The target is the killer suppression protein HigA from Tannerella: MHLFFANSQLEKLCTSHERAVKKYGARCADILFYRLMQMEEAKDLVELSQQAGRFHSLAGNRKGQWACSLLGGLRLIFVPGAHGEMVLKEITAPYLTITEITDYHH

The starting binder is an antibody Fv, with each chain numbered sequentially: VH: EVQLVQSGAEVKKPGASVKVSCKASGYNFTRSIMHWVRQAPGQGLEWIGGIMPFINRIVYRRKFQGRVTMTADTSTSTVYMELSSLRSEDTAVYYCARHGTRPGQIVWGQGTLVTVSS VL: DVQVTQSPSSLSASVGDRVTITCRSSDSVDPEREDSFLSWYLHKPGKAPQLLIYEVSKRASGVPDRFSGSGSGTDFTLTISSLQPEDFATYYCMQSDVTTLTFGQGTKVEIK

Here is the predicted structure of the unmutated complex.
Amino acid sequence: MHLFFANSQLEKLCTSHERAVKKYGARCADILFYRLMQMEEAKDLVELSQQAGRFHSLAGNRKGQWACSLLGGLRLIFVPGAHGEMVLKEITAPYLTITEITDYHH
Amino acid sequence: EVQLVQSGAEVKKPGASVKVSCKASGYNFTRSIMHWVRQAPGQGLEWIGGIMPFINRIVYRRKFQGRVTMTADTSTSTVYMELSSLRSEDTAVYYCARHGTRPGQIVWGQGTLVTVSS
Amino acid sequence: DVQVTQSPSSLSASVGDRVTITCRSSDSVDPEREDSFLSWYLHKPGKAPQLLIYEVSKRASGVPDRFSGSGSGTDFTLTISSLQPEDFATYYCMQSDVTTLTFGQGTKVEIK
């Protein structure tokens, strides 16, 4: 799938391993770039959800968003669609937009 | 149909260097990690290091740091491993190994015998 | 640094025997993060290693049903339910993360 970024900070972090290392450390940065590689390789969200990394849809106030695991409590949050555009059928969308890297606890 | 084709066997003297190549085909070269693994006679499999070509991320096992250099050429889909200051204990079969986006599923090259003898 | 230890280092067995090989890792495979994984390989002299089991318990394509993997946390097992003549080889467990591989020392399965 093709990747887009919600803002320039996310784009810099997700396109420069060095910048990601400075913010999150080497192991987390390696996981981040591996997740991005998984997202680019997968044809759609069905294929992606079958890969390792806990790729899954979110519920509640985050309905329509997706997440996968980074290191520790960190999560990579994304939506189906280009440049924040919502597609009619999220599971067949050829695009993903990275919206957030966040540490959240249940 | 992922294929990894390695360069041919080499004989080297102690103190020399060796550069082994691994040409990849049947997948997007930048959407995988390439590893190098060796097996000395009578020994187990030993990881040397890995490279993520699309961001040129390289990790070496500490034992080899300072003696090994890994490079990738995306235009030819080829990874190189150079090992310097060779010793007799570096005699081994060297494998390239592709780790795609599905964890634990590695495709191996055919192996390259490197013999270090005086 | 991750350390992976196999047991036994070698064993002798007859065709038809049940064989069990164990693998212990210094780092837990965390099912919630899915950032590291355990696999089993078969290796014969003059051939590249062959994948048997990935993600602890999943058989690779073309691998016979007699091979099974199990375990969780730090402790893992490869079982061969009925040993065949082609199964005499060295077996490796491998823990992988996104950038590194760690092999066990190997278990040589020999004809009794």

The site is mainly a target helix running from Arg27 to Glu41, with hydrophobic residues in the middle and charges toward the ends. The heavy-chain loops cover Phe33 to Glu41 and also reach His17 and Asp30. The light-chain loops meet Arg27 to Arg35 and the loop from Ala52 to Arg54. All structures here are computed, and every statement about binding comes from prediction rather than measurement. Each variant is compared with the parent, the best design so far.

The short version for light-chain glutamate 32 to glutamine: likely no change in predicted binding. In CDR-L1, Glu32 hydrogen bonds to target Arg54 through its backbone, and Gln32 bonds to the same residue through its side chain. The negative charge appears dispensable.

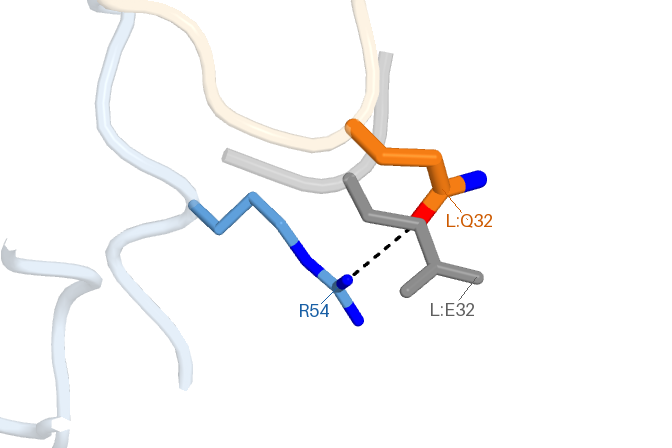
Light-chain glutamate 32 to glutamine beside target Arg54, with the old side chain gray, the new one orange and the target blue. The close-ups each come from a single predicted structure, whose polar contacts are dashed; some don't hold up in repeat predictions, and the text doesn't count them.

Light-chain arginine 33 to threonine is probably indistinguishable from the parent in modelled affinity. Arg33 only grazes target Arg54 and Leu70 to Gly72, while Thr33 rests against Gly72. Elsewhere, heavy-chain Arg31 trades packing against target Glu40 for Met37, with no evident net benefit.

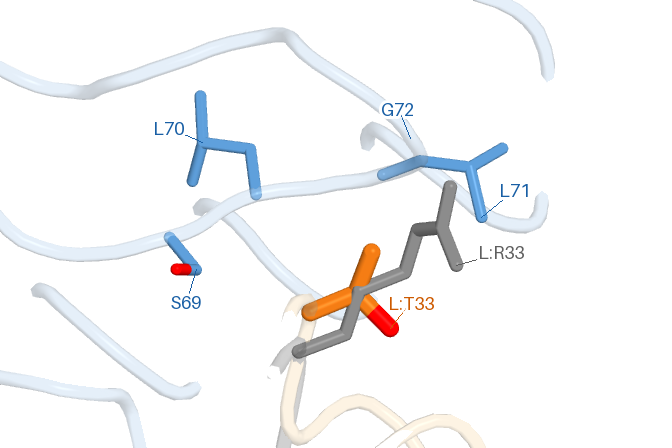
Light-chain arginine 33 to threonine, with target Ser69, Leu70, Leu71 and Gly72.

With light-chain arginine 33 to serine, the Fv is expected to bind the same. The arginine's glancing contacts give way to an equally faint one with target Arg35. Since both small replacements are neutral, this side chain seems to contribute little, and the parent keeps Arg33.

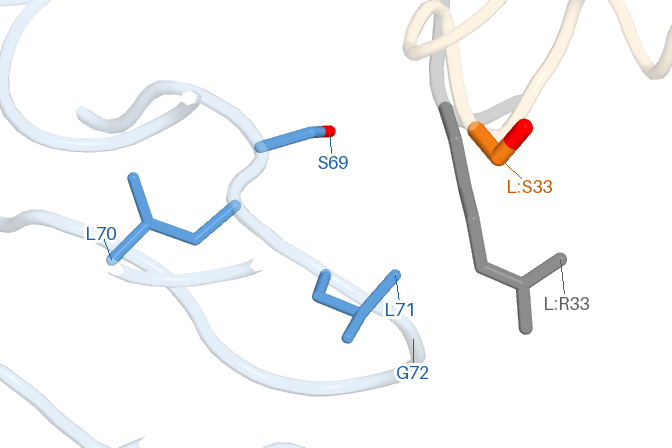
Light-chain arginine 33 to serine, near target Ser69 to Gly72.

For heavy-chain arginine 31 to phenylalanine, the prediction is better binding. In CDR-H1, Arg31 forms a salt bridge with target Glu41 and a hydrogen bond to the backbone of Glu40. Phe31 gives up both, but still lies against those glutamates and adds Met37, while heavy-chain Phe54 gains target Leu36. Covering this hydrophobic surface is apparently worth more than the polar bonds. This variant becomes the parent.

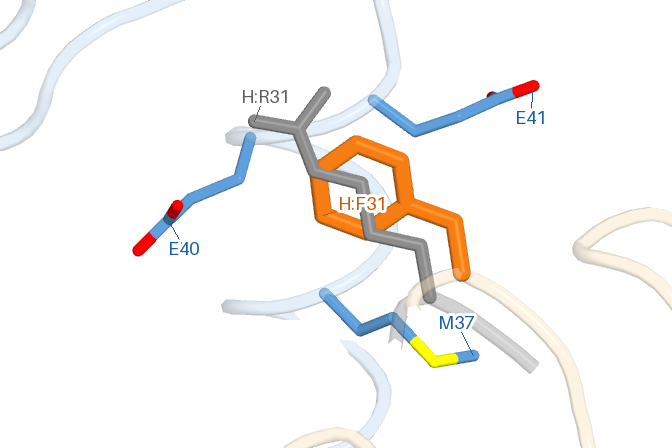
Heavy-chain arginine 31 to phenylalanine, with target Met37, Glu40 and Glu41.

Heavy-chain arginine 57 to glycine is predicted to bind far more loosely than the parent. Arg57, in CDR-H2, leans on target His17 and pairs with Asp30. The variant cannot be placed reliably on the target, so its contacts are unknown. My inference is that glycine removes an anchor, and it may also make the loop more flexible. Arg57 stays.

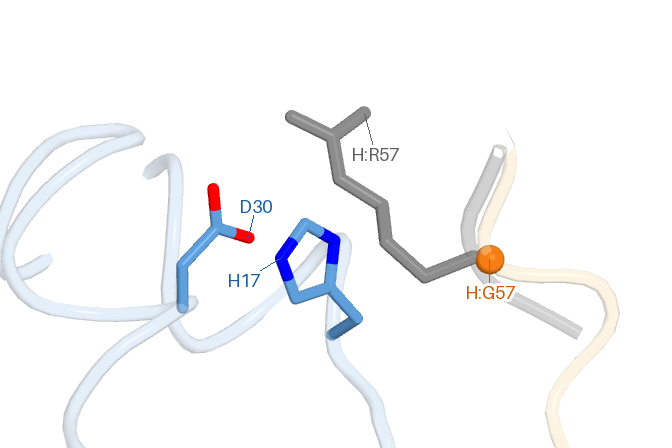
Heavy-chain arginine 57 to glycine, laid onto the parent's pose beside target His17 and Asp30.

With heavy-chain arginine 102 to lysine, computed binding is about the same. In CDR-H3, Arg102 skims target Tyr34, Gln50 and Gln51. Lys102 keeps the charge and hydrogen bonds to Tyr34 through its backbone, a contact that does not specifically require lysine. The edit is not kept.

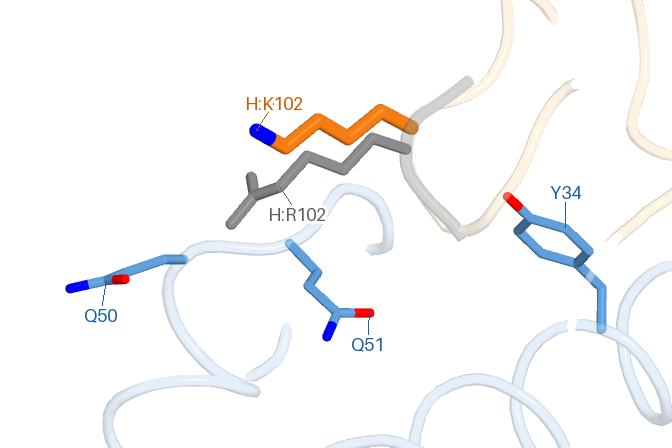
Heavy-chain arginine 102 to lysine, with target Tyr34, Gln50 and Gln51.

Heavy-chain proline 103 to isoleucine likely leaves predicted binding unchanged. Pro103 brushes target Tyr34 and Ala52, whereas Ile103 settles against Tyr34. Light-chain Arg33 also moves from target Gly72 to Leu71 and gains a backbone hydrogen bond to Arg35. The contacts do not explain why these additions bring no benefit.

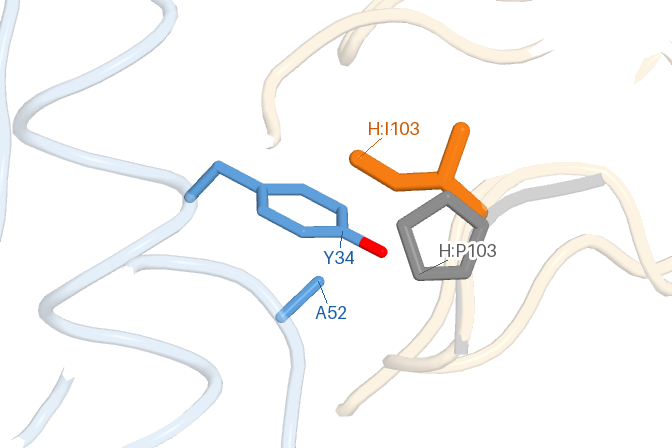
Heavy-chain proline 103 to isoleucine, with target Tyr34 and Ala52.

Light-chain glutamate 34 to tryptophan is hard to tell from the parent in modelled affinity. Glu34 hydrogen bonds to the backbone of target Gly53 and Arg54, and through its own backbone to Arg35. Trp34 loses these bonds and lies against Gly53 and Ser69. Either the packing compensates or the bonds are worth little.

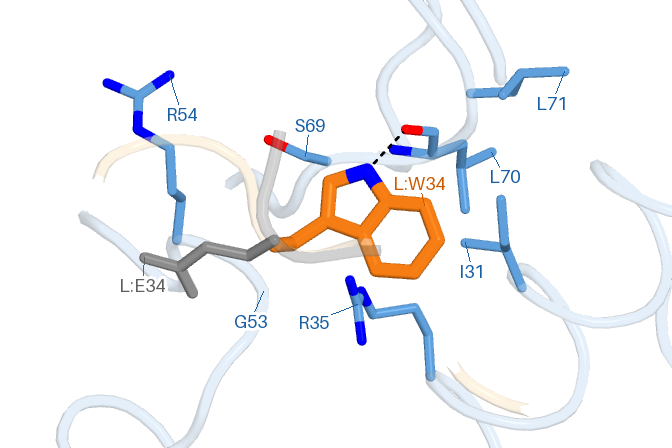
Light-chain glutamate 34 to tryptophan, with target residues including Arg35, Gly53, Arg54 and Ser69.

With heavy-chain phenylalanine 54 to valine, the Fv is expected to bind worse. From CDR-H2, the ring reaches target Leu36, Met37 and Glu40, while Val54 holds no consistent contact. Heavy-chain Thr101 picks up target Met37, apparently without making up the loss. Valine is hydrophobic but probably too short here, so Phe54 stays.

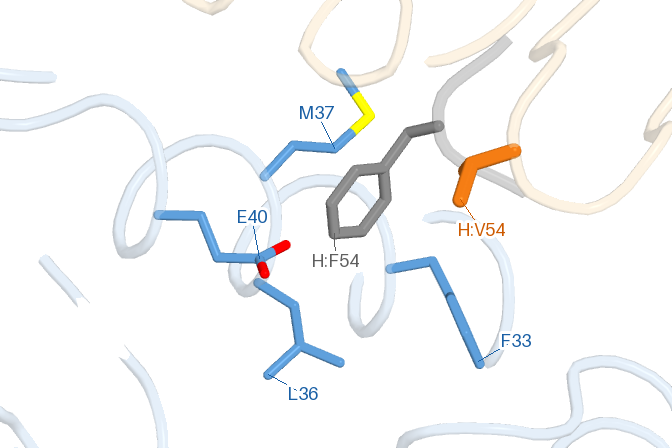
Heavy-chain phenylalanine 54 to valine, with target Phe33, Leu36, Met37 and Glu40.

For light-chain glutamate 34 to valine, the short answer is no predicted change. Val34 loses the bonds to target Arg35, Gly53 and Arg54 and scarcely reaches Leu70. Heavy-chain Arg102 gains target Gln51, and light-chain Arg33 leaves target Gly72. That so little contact suffices suggests the glutamate's bonds add little, perhaps because water satisfies those groups equally well.

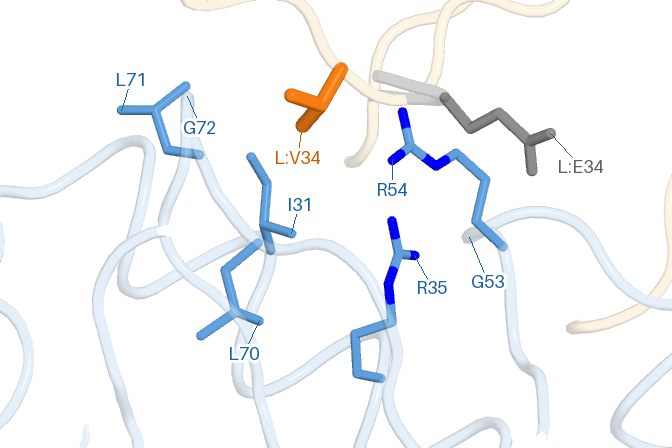
Light-chain glutamate 34 to valine, with target residues including Arg35, Gly53, Arg54 and Leu70.

Light-chain glutamate 34 to isoleucine is probably level with the parent in computed binding. Ile34 replaces the hydrogen bonds with packing against target Gly53, Arg54 and Ser69, and light-chain Arg33 again leaves target Gly72. Acidic, aromatic and branched side chains thus fare alike, and Glu34 remains.

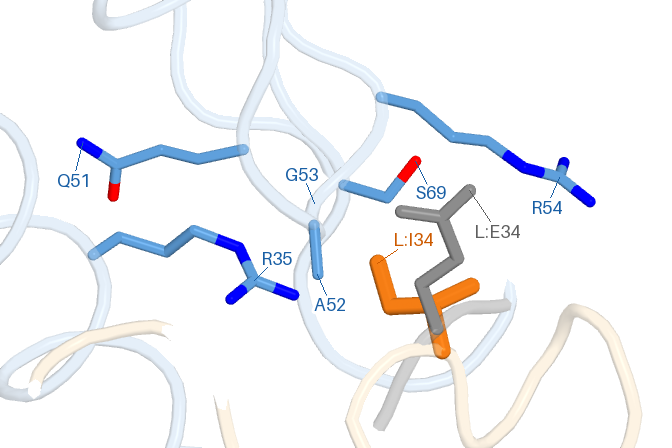
Light-chain glutamate 34 to isoleucine, with target residues including Gly53, Arg54 and Ser69.

With light-chain aspartate 35 to threonine, the Fv is predicted to bind better. Both side chains rest on target Ile31, and the difference appears in CDR-L3, where light-chain Asp97 gains a salt bridge to target Arg27. Asp35 pairs with that arginine in the starting design, though not in the parent. Removing a competing carboxylate may free Arg27 to pair with Asp97. Thr35 is carried forward.

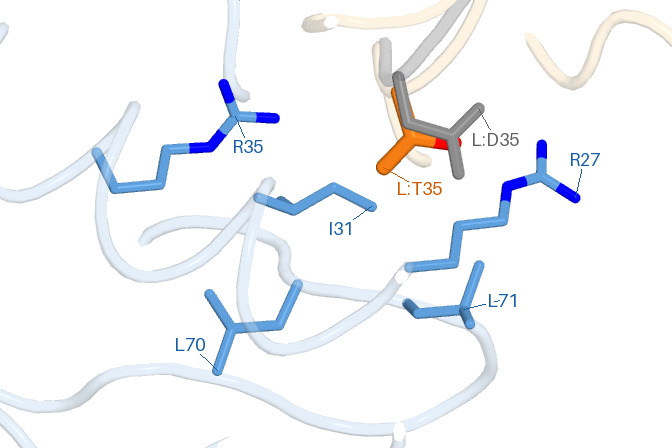
Light-chain aspartate 35 to threonine, with target residues including Arg27, Ile31 and Arg35.

Heavy-chain methionine 52 to tryptophan likely makes no difference to modelled binding. Met52, in CDR-H2, touches target Tyr34, while Trp52 spans Asp30, Phe33, Tyr34 and Met37. The pose shifts, giving heavy-chain Asn28 and Arg98 polar bonds to target Glu40 and Glu41, but heavy-chain Phe31 loses target Glu41 and heavy-chain Phe54 loses target Leu36. Gains and losses seem to cancel, and Met52 stays.

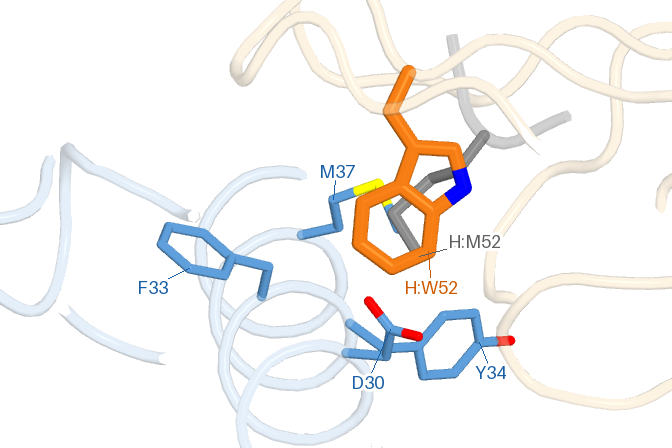
Heavy-chain methionine 52 to tryptophan, with target Asp30, Phe33, Tyr34 and Met37.

Light-chain aspartate 97 to serine is predicted to be looser than the parent. The salt bridge to target Arg27 disappears, and Ser97 finds no lasting partner. The pose also moves, taking heavy-chain Phe31 off target Met37 and Glu41. The charge pair plausibly helps hold the Fv in register, so Asp97 is retained.

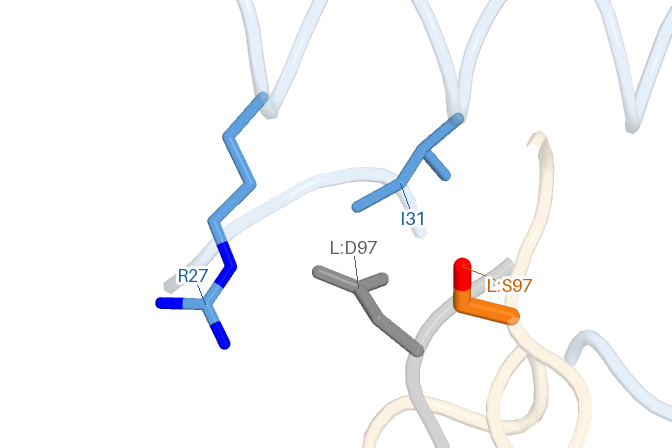
Light-chain aspartate 97 to serine, with target Arg27 and Ile31.

With heavy-chain isoleucine 55 to tryptophan, the Fv is expected to bind better. Ile55, in CDR-H2, contacts target His17 and Phe33. Trp55 covers Thr15, Phe33, Leu36 and Met37 and hydrogen bonds to the backbone of Cys14. The indole probably suits this spot because it combines a broad nonpolar face with a hydrogen bond donor. As the pose shifts, heavy-chain Asn28 gains target Glu40, heavy-chain Phe31 trades target Glu41 for Leu3, and heavy-chain Ile33 and Met52 leave target Tyr34. This variant becomes the parent.

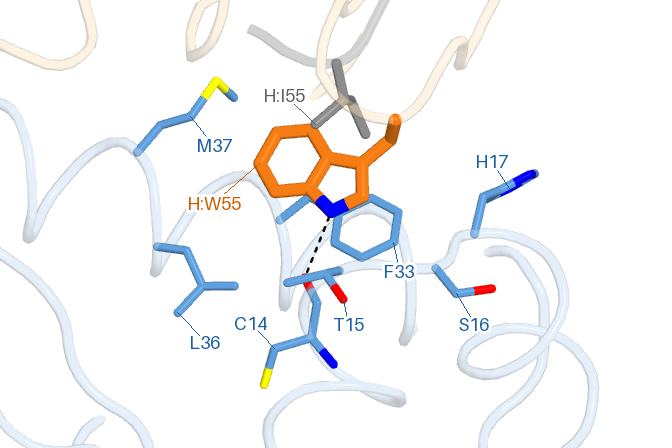
Heavy-chain isoleucine 55 to tryptophan, with target Cys14 to His17, Phe33, Leu36 and Met37.

For heavy-chain isoleucine 33 to leucine, the prediction is no real change. In CDR-H1, Ile33 now only grazes target Met37, and Leu33 meets it more fully. Heavy-chain Arg102 also gains a salt bridge to target Glu41. Why neither helps is unclear from the contacts, and Ile33 stays.

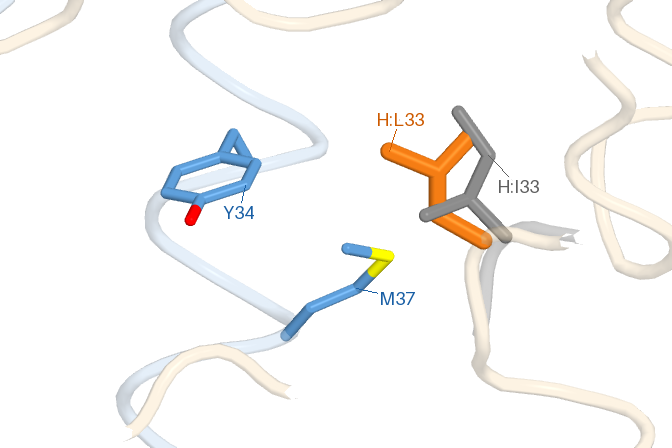
Heavy-chain isoleucine 33 to leucine, with target Tyr34 and Met37.

The best design overall carries heavy-chain Phe31 and Trp55 with light-chain Thr35. Its interface is confidently modelled, and it is predicted to bind far better than the start.

Its sequence is: VH: EVQLVQSGAEVKKPGASVKVSCKASGYNFTFSIMHWVRQAPGQGLEWIGGIMPFWNRIVYRRKFQGRVTMTADTSTSTVYMELSSLRSEDTAVYYCARHGTRPGQIVWGQGTLVTVSS VL: DVQVTQSPSSLSASVGDRVTITCRSSDSVDPERETSFLSWYLHKPGKAPQLLIYEVSKRASGVPDRFSGSGSGTDFTLTISSLQPEDFATYYCMQSDVTTLTFGQGTKVEIK

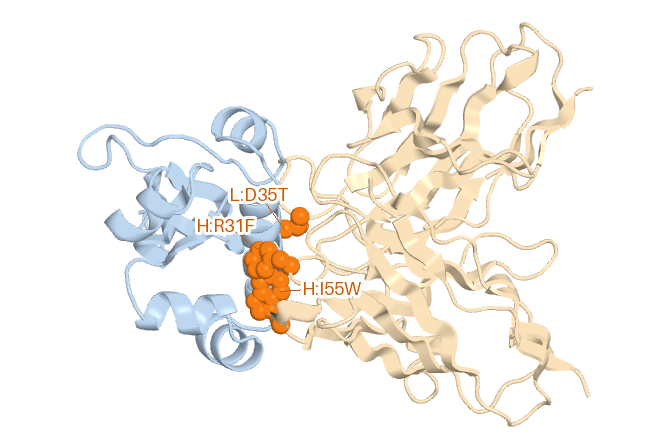
The final complex, with the target pale blue, the binder pale orange and side chains that differ from the start as orange spheres.

Against this target, the predictions favor large aromatic side chains over the hydrophobic patch of Phe33, Leu36 and Met37. That means phenylalanine at heavy-chain 31 and tryptophan at heavy-chain 55, where it can also bond to the target backbone. They favor phenylalanine over valine at heavy-chain 54, although that comparison precedes the ring's move to target Thr15 in the final pose. Bulk does not help everywhere, as tryptophan at heavy-chain 52 shows.

They also favor charge pairs at one end of the helix: heavy-chain Arg57 with target Asp30, and light-chain Asp97 with target Arg27, accompanied by neutral threonine at light-chain 35. Light-chain 32 to 34 and heavy-chain 33, 102 and 103 tolerate the replacements tried without predicted gain. The edits to avoid are those that strip either charge pair or leave a side chain too short to reach the hydrophobic patch.